Researcher: The target is an immunity 70 family protein from Paenibacillus.

Target sequence: MAVAFKAEFLYYVVGSGSFLHSFFSTIAYRLESKEWGSVYPILMKQLYDSKVESESLPELRNEVVRVREELKLFPPTDIIWDFDDLSKQPPWGDNISPEITSLSNYFVSSEGKDLFNLILMAIDEATEAGITLEITEFP

Starting minibinder: GAIKELKAIMRDFDDELFALRDNGASEEEAEELFDSFLDEVDELKDDFKKNKKDEERFYNLLYQAVQVYESVRDKIIKKEEERLERAANQ

Backbone model:
């Protein structure tokens, strides 16, 4: 089952729910001292748990840009697949493209798109339209 | 403007496509809906040719609709094949 970022009727497809959860898990563990939502609350609480209202989208964008920058300092092996079970590993193990040089470019959608580019496109669309952004099941 | 009209067409397409999925439609019915959608979108194409940015946005939005269509069509096809297999095995 696939999940997507949704801006009204537009879907930005990500991949599996567990893959997307690994993105949030890595942020919480590596950038928030294992305290989920303590540093990037719009991303880690509002988007992760429900919806981001249009007035919060500019700060969400700032959080995403900052997360992307900070993750450049972490090798791909620092991935946290599941915050709730640290023994879980990515299904592909260490078999990753040599073009992946840090956690900043580690996350690639099922359609081959950089996840940071994908979420920024979704934020920009929702911002322009003055609407909410959410995570939902891809139909 | 043209972008508002395009979004309305896409919104209606999604609603109709999901209704086909939910009502057990055939692949042919989904394809007919998609062809009609593409015809409507094509009528707006020239309104987005004013500059490269508008044209790029037009095709990005169309790509979004194609991704949704292909996903839902695949589910419609799978359900149709399952119904036909059950009928053949009775």
């Amino acid at each position: 089952m696939a999940v997507a970022f949704k801006a009204e009727f537009l879907y930005y497809v990500v991949g599996s729910g567990s893959f997307l959860h690994s993105f949030f898990s890595t942020i919480a563990y590596r950038l928030e001292s294992k305290e989920w939502g303590s540093v990037y609350p719009i991303l880690m609480k509002q988007l992760y748990d429900s919806k981001v209202e249009s007035e919060s989208l500019p700060e969400l964008r700032n959080e995403v840009v900052r997360v992307r920058e900070e993750l450049k300092l972490f090798p791909p092996t620092d991935i946290i697949w599941d915050f709730d079970d640290l023994s879980k590993q990515p299904p592909w193990g260490d078999n990753i493209s040599p073009e992946i040089t840090s956690l900043s470019n580690y996350f690639v959608s099922s359609e081959g798109k950089d996840l940071f580019n994908l979420i920024l496109m979704a934020i920009d669309e929702a911002t322009e339209a003055g609407i909410t952004l959410e995570i939902t099941e891809f139909p | 403007g043209a972008i508002k009209e395009l979004k309305a067409i896409m919104r209606d397409f999604d609603d109709e496509l999901f209704a086909l999925r939910d009502n057990g439609a055939s692949e042919e019915e989904a394809e007919e809906l998609f062809d009609s959608f593409l015809d409507e979108v094509d009528e707006l194409k020239d309104d987005f040719k004013k500059n490269k940015k508008d044209e790029e946005r037009f095709y990005n939005l169309l790509y979004q609709a194609v991704q949704v269509y292909e996903s839902v069509r695949d589910k419609i096809i799978k359900k149709e094949e399952e119904r036909l297999e059950r009928a053949a095995n009775q």

Modeller: All structures and effects on binding here are computed, reflecting a prediction model's view of the interface rather than any measurement.

Researcher: What does Q67K/V68T do? On binder helix 3, Q67 only grazes target V13, E111 and F138, while V68 rests against target Y11 and F138.

Modeller: The pair is predicted to diminish binding. K67 forms a salt bridge with target E111, but T68 makes only faint contact, and binder Q64 loses its contact with target L10 and its hydrogen bond to the target's Y11 backbone. A polar threonine may suit the aromatic patch poorly, though this variant cannot separate the two changes.

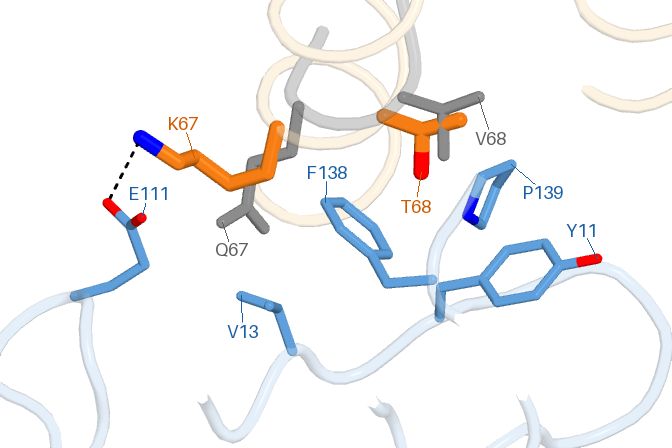
Q67K/V68T beside target Y11, V13, E111, F138 and P139, with old side chains gray, new ones orange and target residues blue. In every panel, a dashed line is a polar contact in that particular model; the description keeps to bonds found in a majority of the models.

Researcher: And I3L, at a helix 1 position with no lasting target contact?

Modeller: Computed binding stays about level, so I3 remains. Leucine doesn't engage the target either. Binder Q64 loses its hydrogen bond to target Y11, at no evident cost.

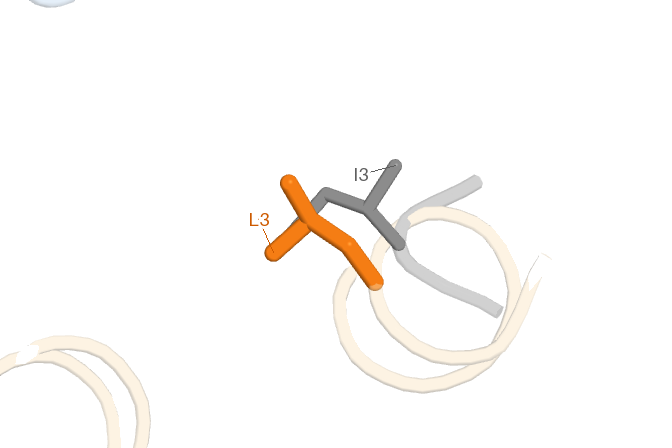
I3L, with no target residue near enough to show.

Researcher: Binder L61, on helix 3, lies against target L10. What happens with L61E?

Modeller: Computed binding goes down sharply. The binder can no longer be placed reliably, so its new contacts are unknown. Burying a charge against a leucine is probably costly.

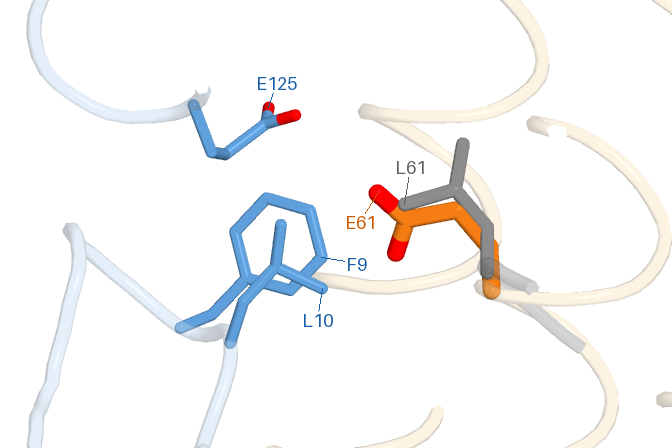
L61E laid onto the earlier design's pose, with target F9, L10 and E125.

Researcher: What about L61V, which keeps that neighbour of target L10 hydrophobic?

Modeller: It also comes out far behind, again without a dependable placement. Charge therefore cannot explain both results, and leucine's reach and shape seem to matter too.

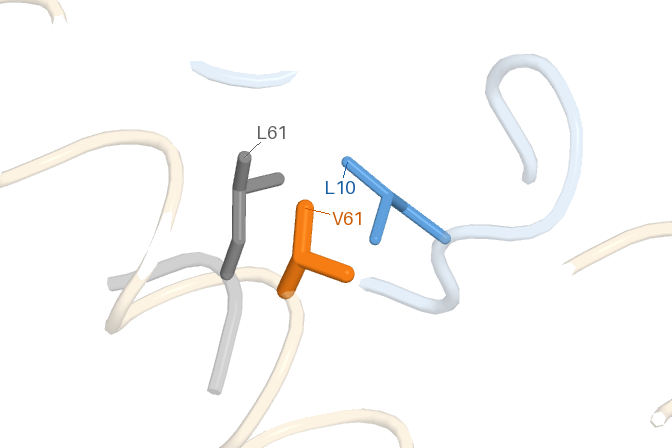
L61V next to target L10.

Researcher: How does F18H/Q67Y fare? F18 on helix 1 touches target P139, and Q67 skims target V13, E111 and F138.

Modeller: The predicted effect is negative. Y67 settles against those same neighbours and hydrogen-bonds to target E111, and helix 1 gains contacts with target E8, F9 and E128. However, H18 only brushes target Y11 and P139. Losing phenylalanine's nonpolar contact may outweigh the gains, but either change could be responsible.

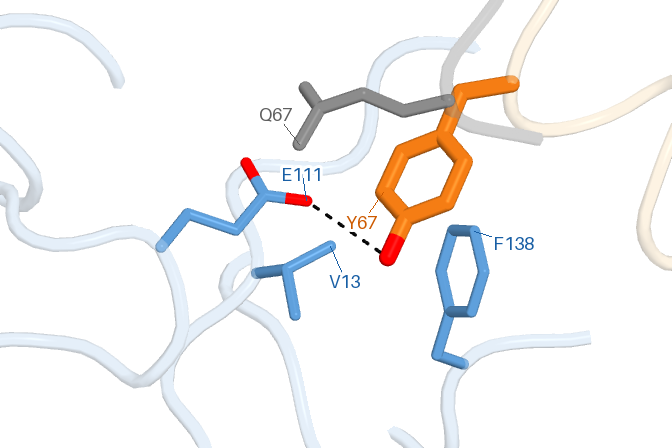
Q67Y among target V13, E111 and F138.

Researcher: K75 on helix 3 leans on target P139 and hydrogen-bonds to its backbone. What comes of K75Y?

Modeller: It is expected to reduce affinity greatly, and no trustworthy bound arrangement emerges. P139 ends the target chain shown, and a flexible, positive lysine plausibly suits that terminus better than a bulky neutral ring.

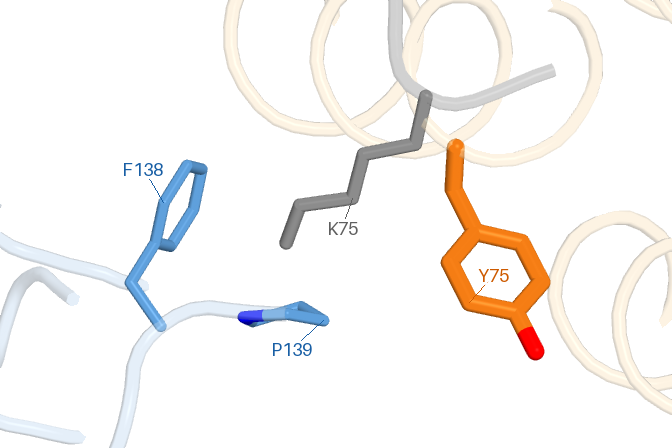
K75Y near target F138 and P139.

Researcher: Y63, also on helix 3, has only glancing contact with target E111 and K113. What about Y63E?

Modeller: Computed binding goes up substantially, and this variant becomes the baseline. E63 forms a salt bridge with target K113. Binder N60 now meets target M121 and binder Q67 meets target E111, although binder Q64 slips off target Y12. The likely gain is a charge pair replacing a ring that contributed little.

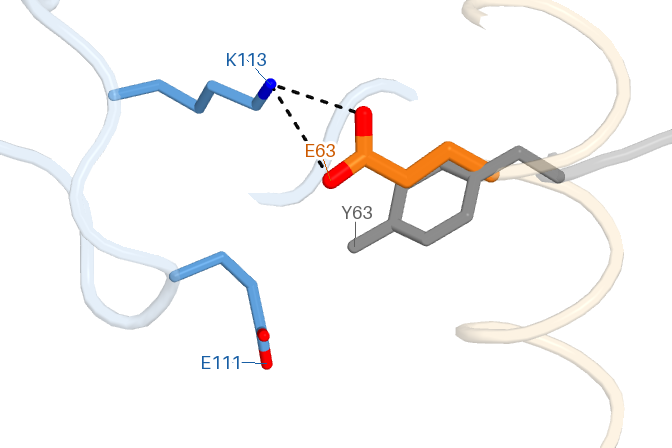
Y63E with target E111 and K113.

Researcher: And S71N? This helix 3 serine sits against target F138 and hydrogen-bonds to the backbone of target P139.

Modeller: That falls far behind the baseline in the prediction. Asparagine keeps both interactions, while binder Q64 gains contact with target Y11 and binder N60 leaves target M121. These contacts don't explain so large a drop, though space here may be tight.

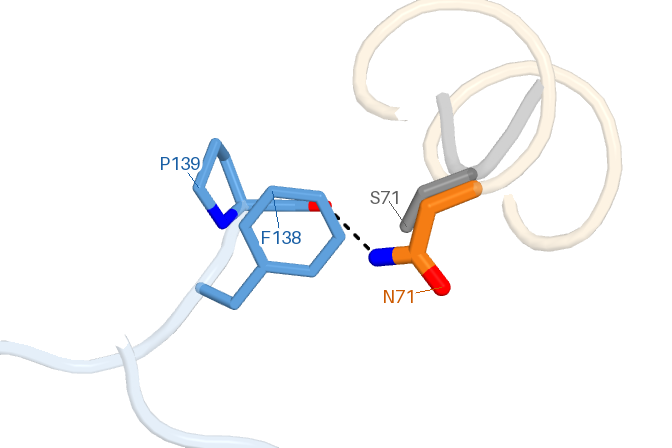
S71N beside target F138 and P139.

Researcher: On helix 1, M10 presses against target F9. What does M10E do?

Modeller: It is predicted to diminish binding severely. E10 scarcely reaches target F9 and L10, and the salt bridge from binder R11 to target E8 disappears. A carboxylate is presumably a poor substitute for methionine against an aromatic face.

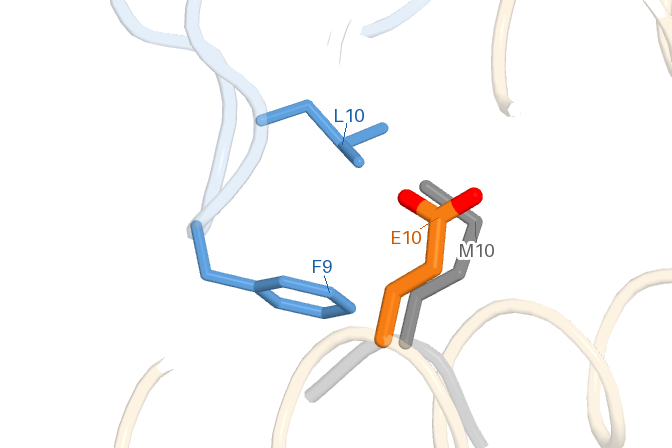
Binder M10E with target F9 and L10.

Researcher: In this baseline, binder Q67 contacts target E111. How does Q67K do alone?

Modeller: The predicted effect is strongly negative. Lysine makes the salt bridge to target E111 but also lies close to the positive target K113, and binder N60 loses target M121. Repulsion may cancel the new pairing's benefit, so a charge needs judging against all its neighbours.

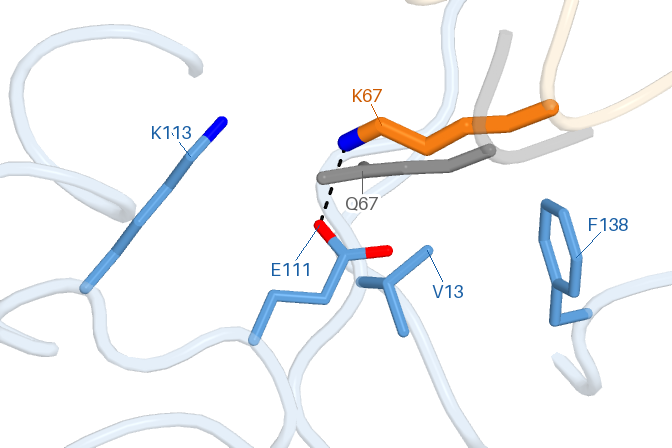
Q67K among target V13, E111, K113 and F138.

Researcher: What about M10L/E70R? Binder M10 touches target F9, while E70 on helix 3 has no persistent target partner.

Modeller: Together they are expected to enhance affinity, and both join the baseline. Binder L10 keeps the contact with target F9, R70 still has no partner, and binder Q64 regains target Y12. Leucine may offer a less flexible hydrophobic surface, or arginine may help through overall charge against an acidic target. Neither can be credited alone.

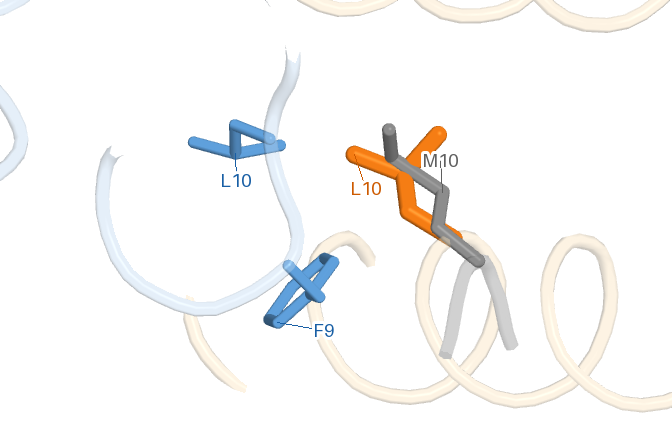
Binder M10L beside target F9 and L10.

Researcher: R21 on helix 1 just brushes target P139. What follows from R21Y?

Modeller: Computed binding drops steeply. Y21 finds no stable contact. Binder D14 picks up target F9, but binder Q64 loses target Y12, and target P139 loses both its contact with binder V72 and its hydrogen bond from binder K75. Arginine may indirectly support the arrangement around the target's chain end.

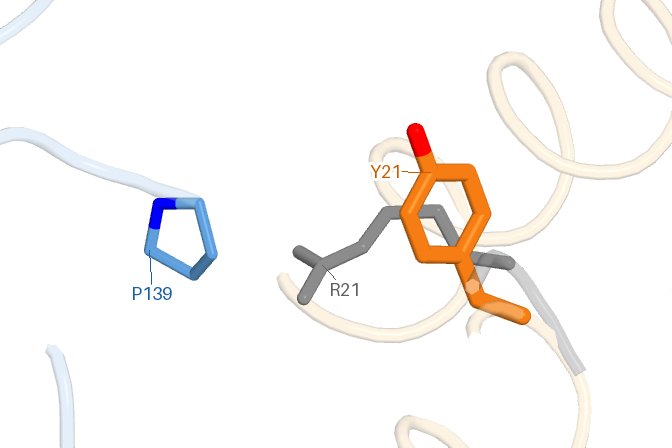
R21Y near target P139.

Researcher: Binder L61 still lies against target L10. How does L61V behave on the present baseline?

Modeller: Once more it comes out far behind in the prediction. This time valine does touch target L10, as does binder L10, but binder K7 loses target F9 and binder R11 loses its salt bridge to target E8. The shorter, branched side chain may hold its contact only by unsettling helix 1.

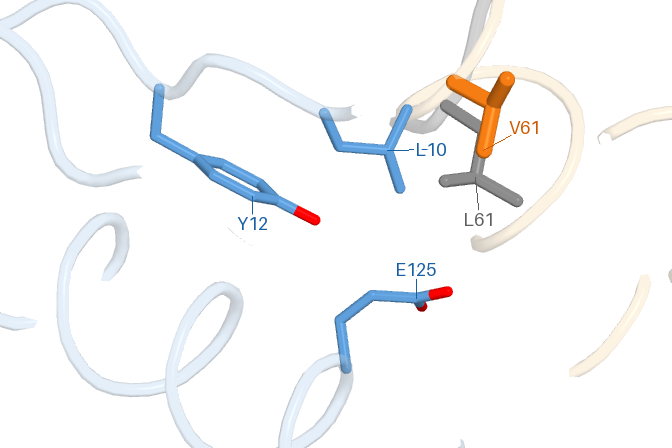
L61V with target L10, Y12 and E125.

Researcher: And K79Q, farther along helix 3, where lysine makes no regular target contact?

Modeller: Predicted binding is essentially unchanged, and the baseline keeps K79. Glutamine also stays clear of the target, which probably explains the indifference.

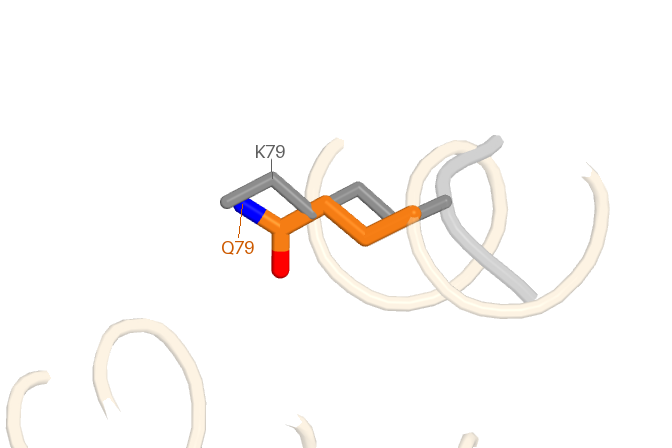
K79Q, with no target residue close enough to draw.

Researcher: Q64 on helix 3 touches target L10 and Y12 and hydrogen-bonds to the backbone of target Y11. What does Q64L do?

Modeller: It is predicted to boost binding and is carried into the baseline. Leucine gives up the hydrogen bond but stays against target L10 and Y12. A nonpolar side chain likely suits these strand residues better, and a hydrogen bond may bring little net gain when its partners must first shed water.

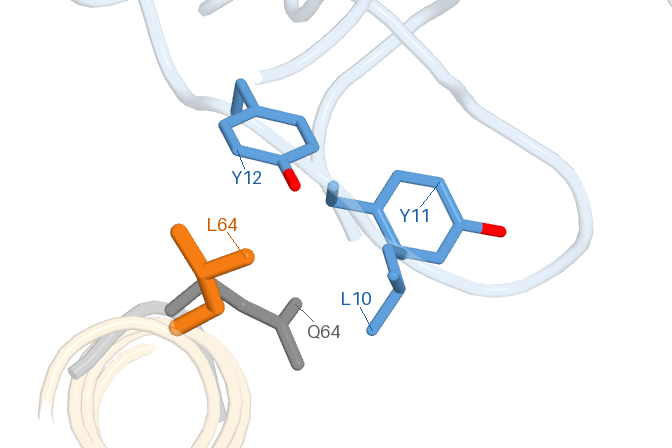
Q64L against target L10, Y11 and Y12.

Researcher: What about L10P, at the binder's helix 1 contact with target F9?

Modeller: A large loss of affinity is expected. Proline makes no sustained target contact and, lacking a backbone NH, may also distort the helix. As with glutamate here, the loss accompanies weaker contact with target F9.

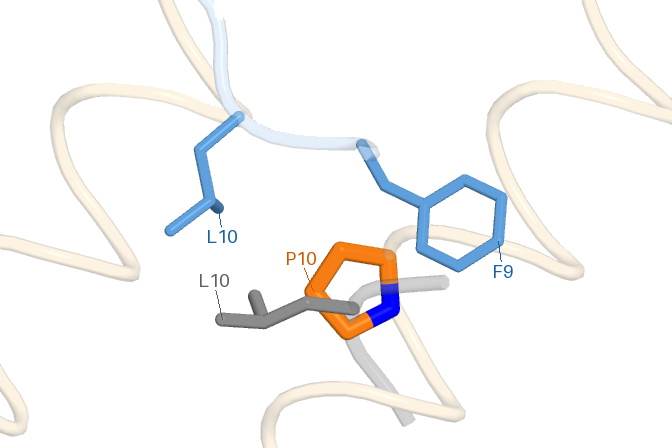
Binder L10P with target F9 and L10.

Researcher: V72 on helix 3 rests on target P139. How does V72I compare?

Modeller: It comes out about even in the prediction, so valine stays. Isoleucine keeps the same contact, and its extra carbon apparently adds little.

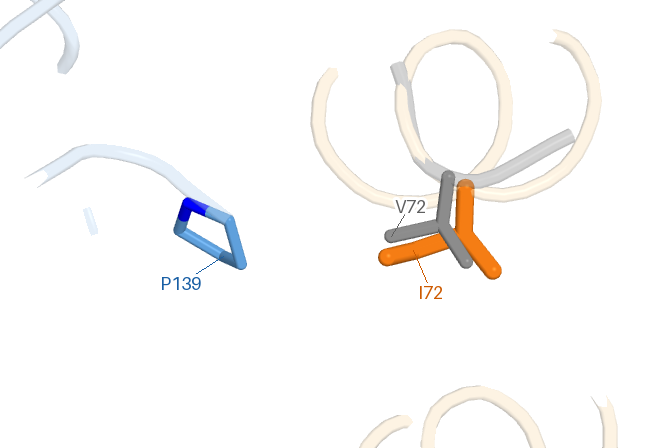
V72I beside target P139.

Researcher: R57 on helix 3 forms salt bridges with target E125 and E128. What is the effect of R57H?

Modeller: Computed binding hardly moves, and arginine is retained. Histidine replaces the salt bridges with a hydrogen bond to target E125. This suggests that a polar contact is enough along this target helix.

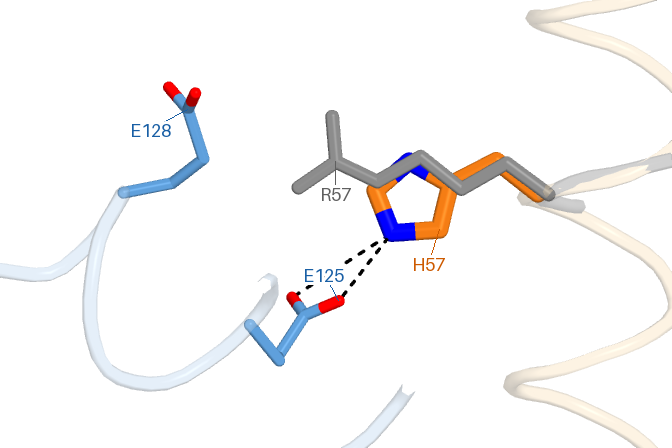
R57H with target E125 and E128.

Researcher: Which design is best overall?

Modeller: The one carrying M10L/Y63E/Q64L/E70R. It comes out far ahead of the start in the prediction, with a confidently modelled interface.

Final sequence: GAIKELKAILRDFDDELFALRDNGASEEEAEELFDSFLDEVDELKDDFKKNKKDEERFYNLLELAVQVYRSVRDKIIKKEEERLERAANQ

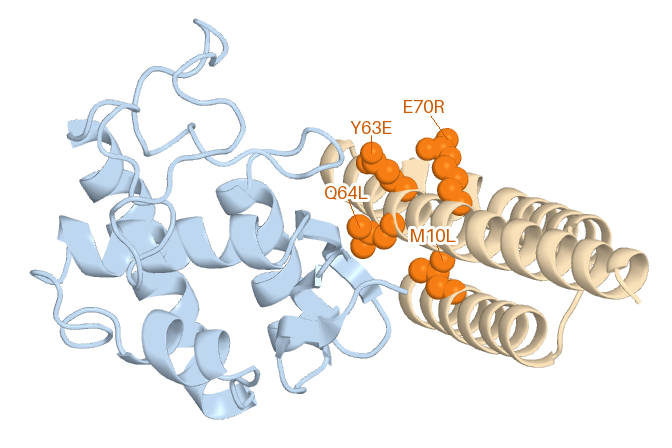
The final complex, with the target pale blue, the binder pale orange and the side chains of M10L/Y63E/Q64L/E70R as orange spheres.

Researcher: So what does this target want from a binder?

Modeller: The predictions favor well-fitted hydrophobic side chains along target F9 to Y12. That means leucine or methionine at binder position 10 against target F9, leucine at 61 against target L10, and leucine at 64 against target L10 and Y12. Binder F18 and V68 extend that surface over target Y11 and P139, with V68 also reaching target F138, though neither is varied alone.

At the target's chain end, they favor serine at binder position 71 and lysine at 75, both hydrogen-bonding to the backbone of target P139, with valine or isoleucine at 72 and arginine kept at 21. Among charge pairs, the clearest predicted gain is glutamate at binder position 63 facing target K113. Binder K7 and R11 flank target F9 and pair with target E125 and E8 respectively, while binder position 57 accepts arginine or histidine.

In the binder, the predictions argue against glutamate at 10 or 61, proline at 10, valine at 61, asparagine at 71, tyrosine at 21 or 75, and lysine at 67, where a salt bridge to target E111 brings a like charge close to target K113.